Student: What are we binding, and how does the starting design sit on it? Here are the sequences.

Target: MSLPVSACHQFSDTLYCAGQPSAAELAACRDQGVKTVINLTLSKEQPFDEAAEAKALGLGYHHLPIAGPLDMNPANCQALKALLAEAQGPVLLHCGTANRAGGMLAALAYHCDGQPLDQALALGRKGGLTQLEGAVRQCLCGGE

Starting antibody Fv: VH: QVQLQESGPGLVKPSETLSLTCTVSGFSVSRGVWHWVRQAPGKGLEWLGVIAGVDITEYNTPFTSRLTISVDTSKNQFSLKLSSVTAADTAVYYCARERHWVLDHWGQGTLVTVSS VL: EIVLTQSPDFQSVTPKEKVTITCRASQSVGNWLHWYQQKPDQSPKLLIKHATTLDSGIPSRFSGSGSGTDFTLTINSLEAEDAATYYCQQIYNYPVTFGQGTKLEIK

In silico complex, binder last:
Amino acid sequence: MSLPVSACHQFSDTLYCAGQPSAAELAACRDQGVKTVINLTLSKEQPFDEAAEAKALGLGYHHLPIAGPLDMNPANCQALKALLAEAQGPVLLHCGTANRAGGMLAALAYHCDGQPLDQALALGRKGGLTQLEGAVRQCLCGGE
Amino acid sequence: QVQLQESGPGLVKPSETLSLTCTVSGFSVSRGVWHWVRQAPGKGLEWLGVIAGVDITEYNTPFTSRLTISVDTSKNQFSLKLSSVTAADTAVYYCARERHWVLDHWGQGTLVTVSS
Amino acid sequence: EIVLTQSPDFQSVTPKEKVTITCRASQSVGNWLHWYQQKPDQSPKLLIKHATTLDSGIPSRFSGSGSGTDFTLTINSLEAEDAATYYCQQIYNYPVTFGQGTKLEIK
């Protein structure tokens, strides 16, 4: 199933990664069964008050700002892992273009789940990691 | 073996820009994660910022308006510029390499004194 | 910002004695806590990474323990060359922070 948001990737039966939704697209995601939104964008990037819109739609909403690959650190990976574990699914995990969403899934697999780096990056690609992959690899392991 | 060497002027006048270079040997600067850390005389270690690749940076909050870290791939160097310095910026400045979220190699450090 | 608080700030120690230095983090850092040794006029040197793992070439008299918020560096039989300042450090989250340091001097 594909959600009506740019750069949408179905990571699992209950997790979708995507770019920035509009308010109308959030409503459409709710109508297709999404229960939780996790927004990885910085506050200054937000085109509208997404928290208020999600609340008005009855969606669970969490904001975990990730500026880029250096923010894909152990603390933010642990925070995302906790959010995903508590979330009522299906979940929309989004940033601007899905790249940070995919990157965080790679970082979570590497830091929290102990996956080998190449397997973690493959999970990132499944979640929409594209142009950021090189930078994510470099930040996760120090350039090896 | 990775080696790091700081270089730059040891004396900088107040209000001017402190500019330092770290020369990296034994590893490509464009493939690493590189930090600047300083230590005022008799004081502890203070993290300034990091650069990954050629332009992915994070700076410590007090320095966000004054600090620039950059990479020169042709010289295999990364650099620090700290604008509008005062006597409070007098310190030994270290460059360091990060691997697996640990600073495993450090330069020898260079003292920069800010004095009129 | 994650504040690392070391104890003690200073300790005068006798050779061959066991020395314990603590580091407390203002919030959990898991095992992402590292220890450095800095001798006078030298750069910091990595001793312990990820709370418990000795870096290559570090003498076995050094050990690290703890996780979460409470960490300990132990020197089991102090040698005169261990007179130095010791720092804990985290890269669990930015900004990177160090403890304020623990200075060991030989009696």

Tutor: The target is a Gallaecimonas protein annotated as a beta-lactamase hydrolase-like protein with a phosphatase-like domain, and this sequence may be just one domain. Every structure and outcome here is a model's prediction, with no binding measurements behind it. Numbering is sequential along each chain. HC and LC mark the antibody's heavy and light chains, and unmarked residues are the target's.

The antibody covers a mostly helical patch and the target's C-terminal tail. CDR-H1 hydrogen-bonds to Gln138 and Gly143, while HC Ile56 and LC Tyr94 rest against Leu70. In CDR-H3, HC Arg99 forms a salt bridge with Glu144, HC His100 meets Cys141, and HC Trp101 lies against Asn73, Pro74 and His111. LC Trp32 also meets Pro74 and His111, and CDR-L3 covers Asn73 to Ala75.

Student: What happens in the first trial, HC V50W?

Tutor: It ranks far worse than the start, which remains the working design. HC Val50, in CDR-H2, only grazes Leu70, and with tryptophan there the model cannot place the antibody reliably. The position probably lacks room for so large a ring.

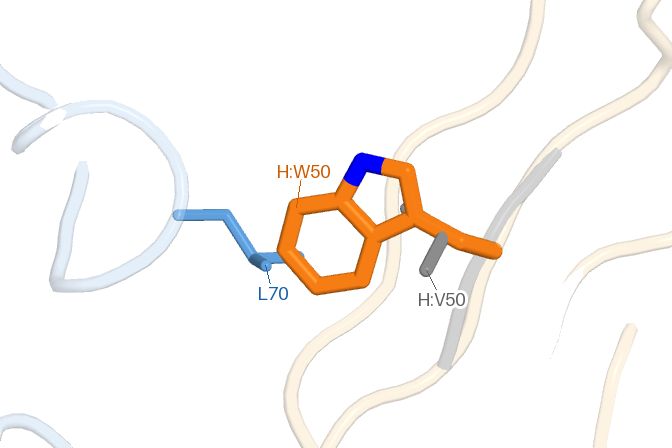
HC V50W laid onto the starting pose near target Leu70, with the old side chain in gray, the new one in orange and the target in blue. The close-ups each come from a single predicted structure, whose polar contacts are dashed; the discussion ignores those that don't recur across predictions.

Student: And LC N93D, in CDR-L3?

Tutor: That substitution is computed to be favorable, and it enters the working design. Aspartate has nearly the shape of asparagine and keeps both the hydrogen bond to Asn73 and the contact with Ala75. Its charge may make it a better hydrogen-bond acceptor. The heavy chain shifts too: HC His100 gains a backbone hydrogen bond with Cys141, HC Phe27 reaches Glu144 and HC Glu58 reaches Leu70, while HC Arg99 loses its salt bridge. The benefit may therefore not be purely local.

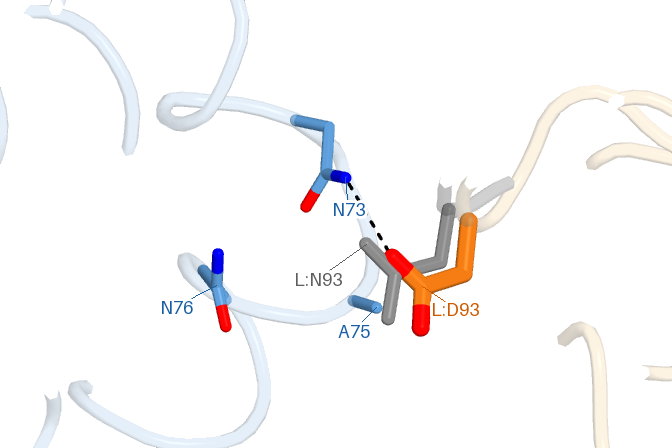
LC N93D with target Asn73, Ala75 and Asn76.

Student: How does HC W101Q fare?

Tutor: It outperforms the working design by a wide margin in silico and is carried forward. The tryptophan lies against Asn73, Pro74 and His111, hydrogen-bonding to His111 and the Leu140 backbone. Glutamine gives up Asn73 and Pro74, stays against His111, and bonds to the backbone of both Cys139 and Leu140. A slim, flexible amide seems to suit these main-chain groups better than a bulky ring does.

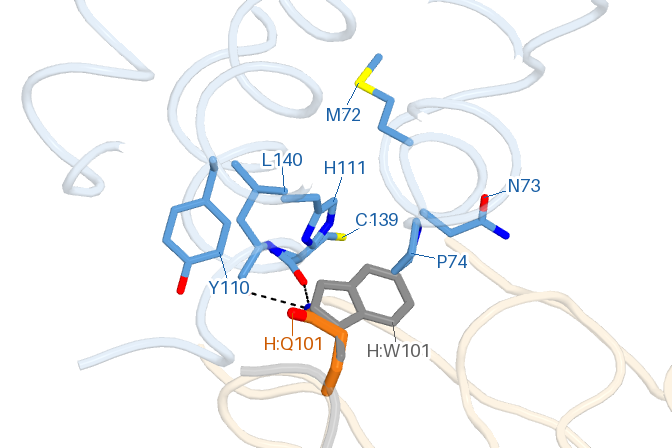
HC W101Q among target residues including Asn73, Pro74, His111, Cys139 and Leu140.

Student: What about HC E98I together with HC R99Y?

Tutor: The pair ranks worse and is dropped. HC position 98 is at the margin of the interface with either residue. HC Arg99, by now, lies against Gly142 and hydrogen-bonds to the backbone of Cys141 and Gly143, whereas tyrosine only skims them. Losing that hold on the tail is a plausible cause, but this trial cannot separate the two substitutions.

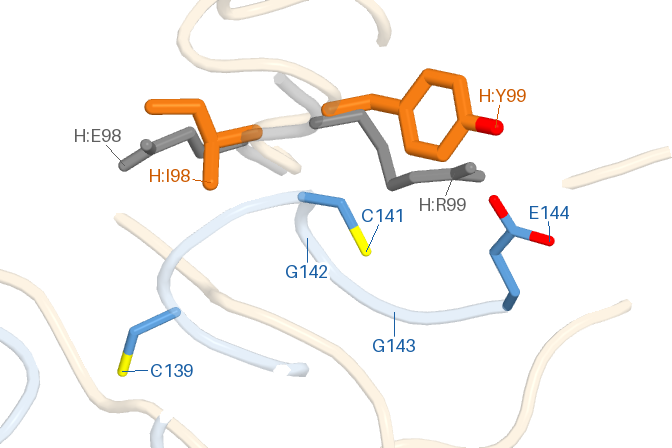
HC E98I and HC R99Y with target Cys139 and Cys141 through Glu144.

Student: What does HC E58Y do, in CDR-H2?

Tutor: It makes the antibody less likely to bind, by the model, so glutamate stays. HC Glu58 sits close to the like-charged Asp71, which might seem a reason to replace it. But it also rests on Leu70, and tyrosine hardly reaches either residue. The lost packing may outweigh any relief from repulsion.

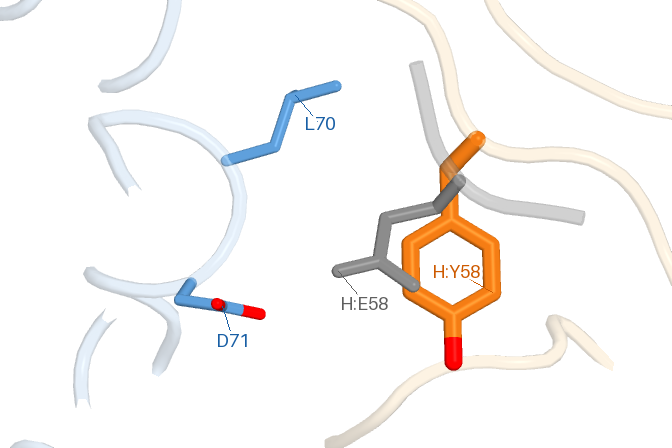
HC E58Y with target Leu70 and Asp71.

Student: And LC D93S?

Tutor: Serine underperforms aspartate in silico. The hydrogen bond to Asn73 and the packing against Ala75 both fade to slight contact. Since asparagine and aspartate each make those interactions, serine is probably too short.

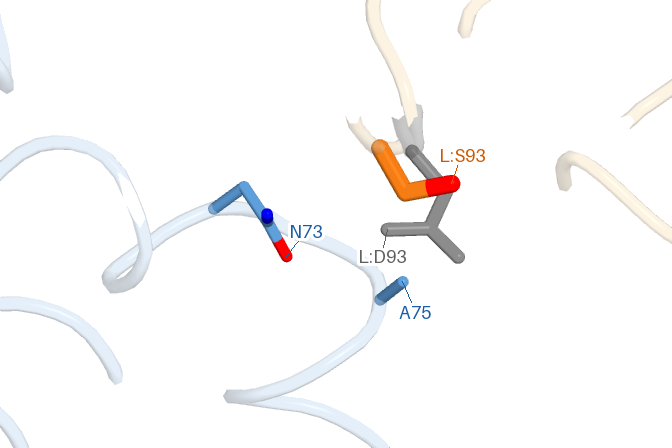
LC D93S with target Asn73 and Ala75.

Student: How does HC E98Q compare?

Tutor: It ranks about the same, and the working design is unchanged. Either side chain merely brushes Cys139 and Gly142. Some hydrogen bonds elsewhere are lost and others gained, so the charge here appears to matter little overall.

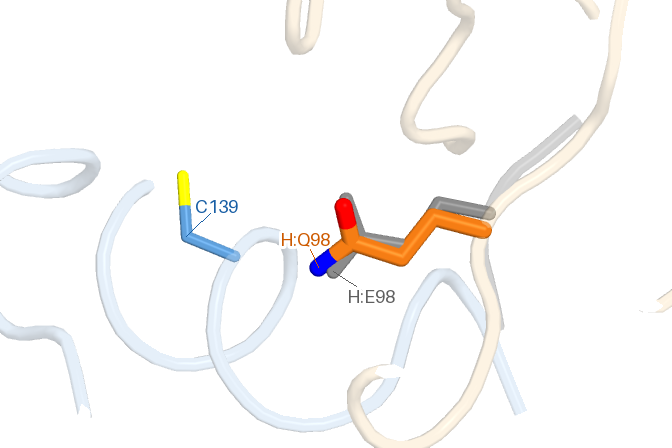
HC E98Q with target Cys139.

Student: What comes of combining HC I56L and LC Y92K?

Tutor: The combination is computed to be unfavorable and is set aside. Leucine meets Pro69 and Leu70 just as isoleucine does. Lysine keeps the tyrosine's contacts with Pro74 and Ala75 and even adds a hydrogen bond to Gln78, while LC Tyr94 trades its packing against Leu70 for a bond to that residue's backbone. These contacts don't clearly explain the drop, and neither substitution can take the blame alone.

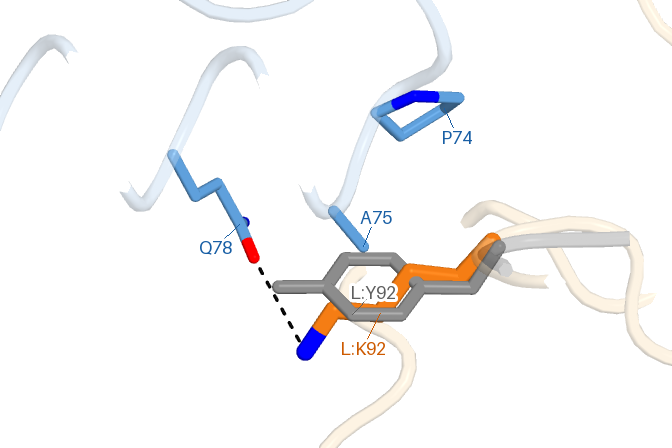
LC Y92K with target Pro74, Ala75 and Gln78.

Student: What about HC H100W?

Tutor: It ranks worse, so histidine remains. Both residues sit against Cys141 and share a backbone hydrogen bond with it, but only histidine also bonds to Tyr110. That suggests a well-placed polar ring atom is worth more here than extra aromatic surface.

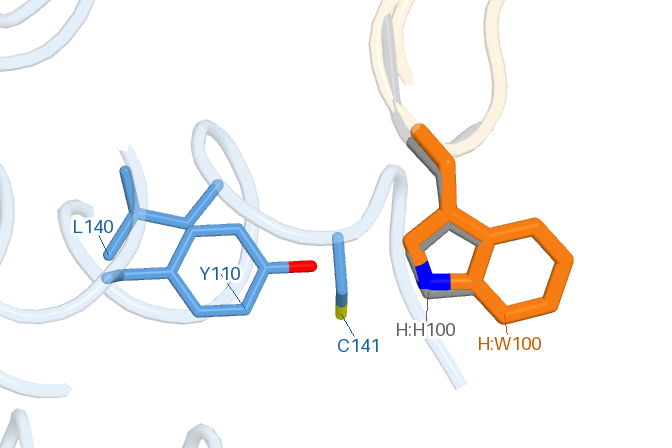
HC H100W with target Tyr110, Leu140 and Cys141.

Student: And LC Y92V?

Tutor: By the model, this variant is far less likely to bind, and tyrosine stays. Valine still touches Pro74 and Ala75 and keeps the backbone hydrogen bond with Ala75. Elsewhere, HC Glu58 slips off Leu70. That hardly accounts for so large a fall. Perhaps the broad ring covers this helix in a way that a short, branched side chain cannot.

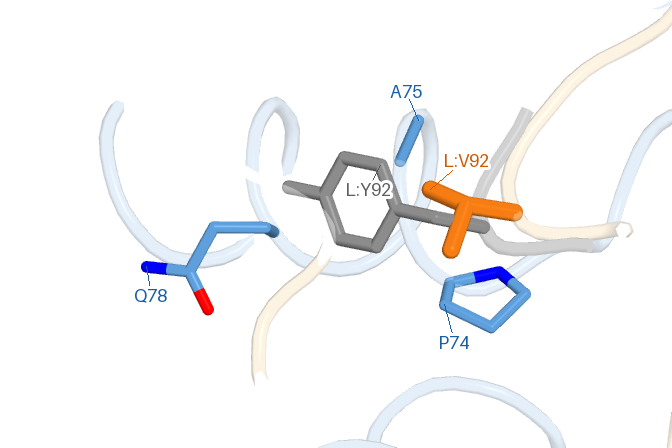
LC Y92V with target Pro74, Ala75 and Gln78.

Student: How does HC A52T do, in CDR-H2?

Tutor: It underperforms in silico and is not kept. Threonine contacts Leu70 as alanine does, but HC Glu58 loses Leu70 and HC Gly32 loses a backbone hydrogen bond to Gln138. New polar contacts from CDR-H3 to Glu144 evidently don't compensate. The added bulk may nudge the neighboring loops out of place.

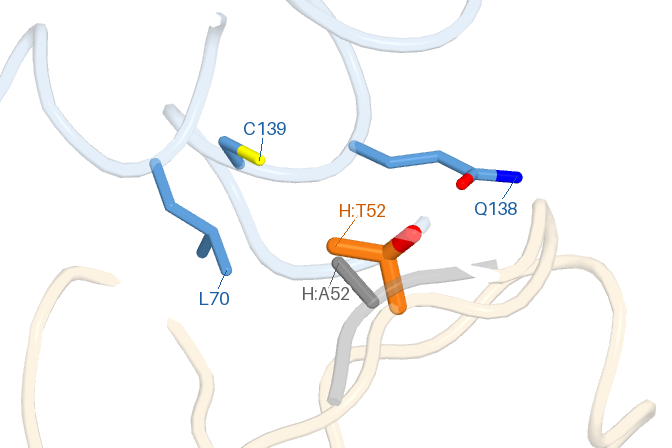
HC A52T with target Leu70, Gln138 and Cys139.

Student: What about HC S30H, in CDR-H1?

Tutor: It is computed to be roughly neutral, so serine stays. This position hydrogen-bonds to Gln138 through its backbone, which histidine can do equally well.

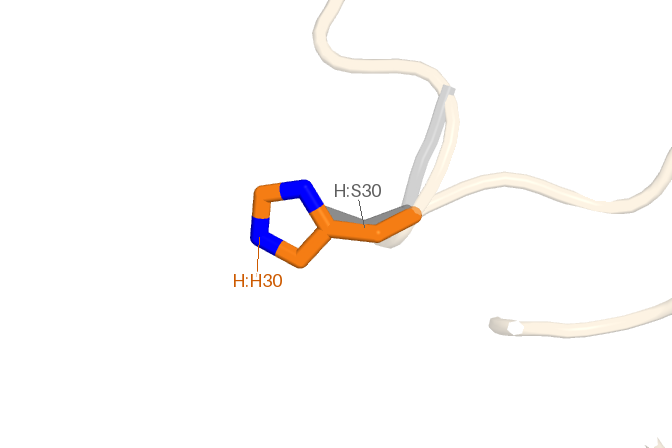
HC S30H, with no target residue near enough to draw.

Student: And LC Y94W?

Tutor: The ranking hardly moves, and the substitution is not adopted. Tryptophan keeps the contact with Leu70 and adds a hydrogen bond to its backbone, while HC Glu58 loses Leu70 and HC Phe27 loses Glu144. The gains and losses may cancel.

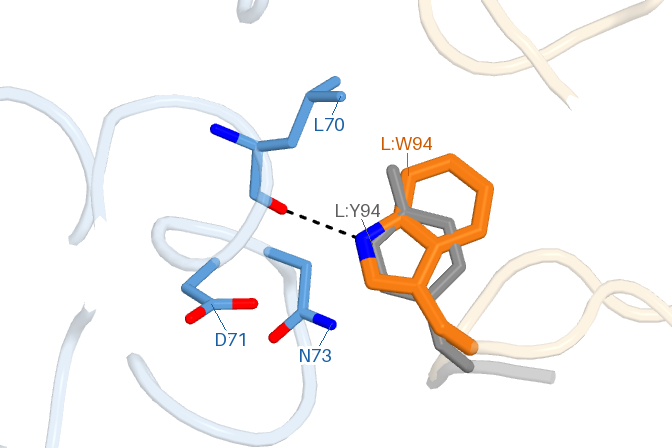
LC Y94W with target Leu70, Asp71 and Asn73.

Student: What happens with HC R99N plus LC Y92S?

Tutor: Together they rank far worse, and both are discarded. Asparagine loses the arginine's hydrogen bonds to the tail, and HC His100 loses its backbone bond with Cys141. Serine keeps the backbone bond with Ala75 but no longer packs against Pro74 or Ala75. Both losses fit the earlier trials at these positions, though their shares are unknown.

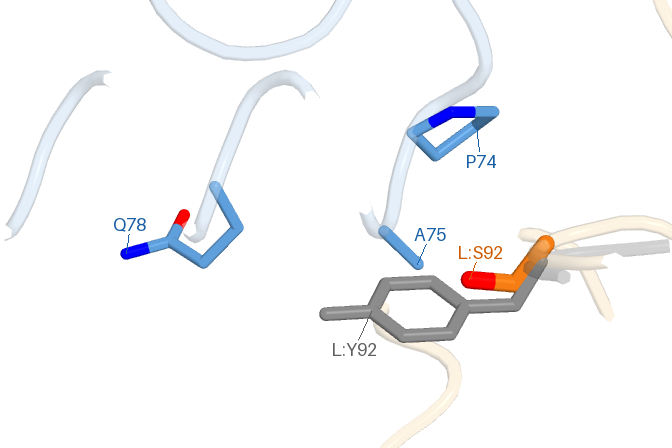
LC Y92S with target Pro74, Ala75 and Gln78.

Student: And HC S30L with LC W32E?

Tutor: This pair is computed to be strongly unfavorable, leaving the working design as it is. Leucine preserves the backbone bond to Gln138. In CDR-L1, tryptophan covers Pro74 and His111, whereas glutamate scarcely reaches Pro74, and HC Gln101 also loses its bond to Cys139. The missing ring is the likelier cause, although neither substitution is tested alone.

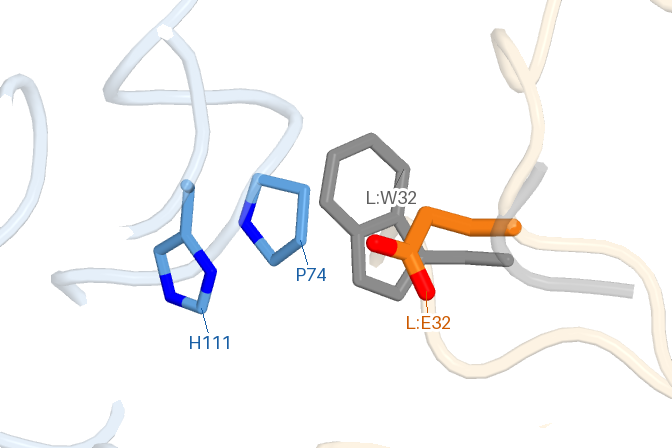
LC W32E with target Pro74 and His111.

Student: How about HC S30Q?

Tutor: The model finds it about as likely to bind as the working design, which keeps serine. The backbone bond to Gln138 persists, again suggesting that this side chain matters little.

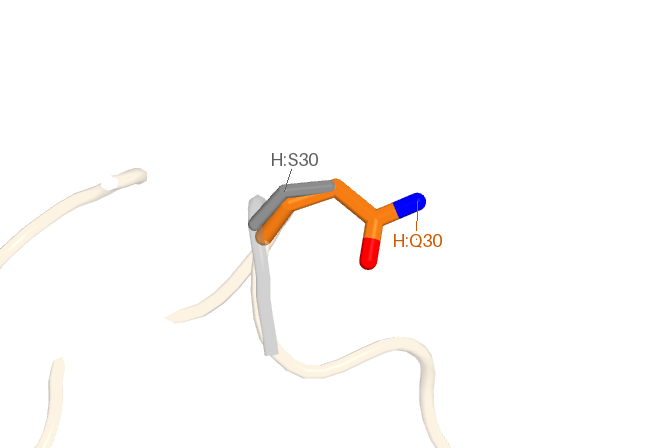
HC S30Q, with no target residue close enough to show.

Student: What about HC R31S with HC I56L?

Tutor: The pair ranks better, and both join the working design. HC Arg31 at this stage only skirts Gln138, Gly142 and Gly143, whereas serine makes a backbone hydrogen bond to Gln138. Leucine retains the isoleucine's contacts with Pro69 and Leu70. A smaller residue may let CDR-H1 settle against Gln138, but the credit cannot be divided, since HC I56L appears only in pairs, one unfavorable and one favorable.

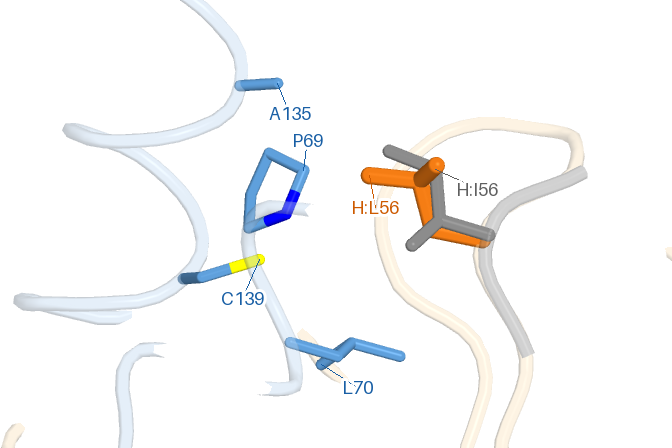
HC I56L with target Pro69, Leu70, Ala135 and Cys139.

Student: Which design comes out best overall?

Tutor: The one carrying HC R31S, HC I56L, HC W101Q and LC N93D. It ranks far better than the start, and its interface is predicted with confidence.

Its sequence: VH: QVQLQESGPGLVKPSETLSLTCTVSGFSVSSGVWHWVRQAPGKGLEWLGVIAGVDLTEYNTPFTSRLTISVDTSKNQFSLKLSSVTAADTAVYYCARERHQVLDHWGQGTLVTVSS VL: EIVLTQSPDFQSVTPKEKVTITCRASQSVGNWLHWYQQKPDQSPKLLIKHATTLDSGIPSRFSGSGSGTDFTLTINSLEAEDAATYYCQQIYDYPVTFGQGTKLEIK

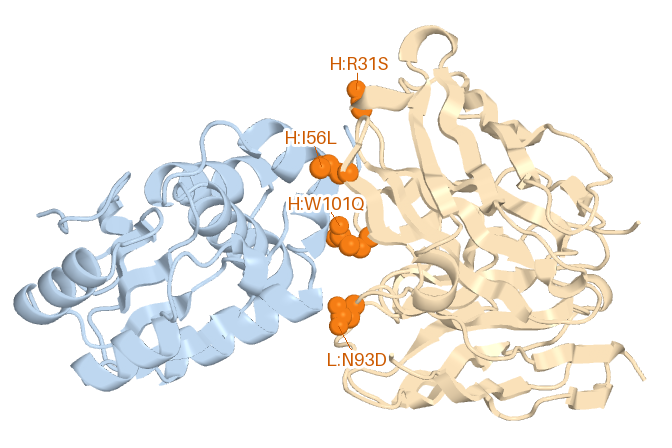
The whole final complex, with the target in pale blue, the antibody in pale orange and the side chains that differ from the start as orange spheres.

Student: So what does this target want from a binder?

Tutor: Around Tyr110, His111 and the backbone from Cys139 onward, the predictions favor polar side chains that can hydrogen-bond: glutamine at HC 101, histidine at HC 100 and, less certainly, arginine at HC 99. Over Pro74 they favor aromatic cover from LC Tyr92 and probably LC Trp32, with aspartate at LC 93 reaching Asn73. Around Leu70, they favor the small HC Val50 and HC Ala52, an aliphatic residue at HC 56 and glutamate at HC 58. Gln138 is held by the CDR-H1 backbone, where serine at HC 31 may help.

HC 30, HC 98 and LC 94 tolerate the single substitutions tried. The predictions argue against added bulk at HC 50 and HC 52, large aromatic rings at HC 58, HC 100 and HC 101, and shorter side chains at LC 92 and LC 93.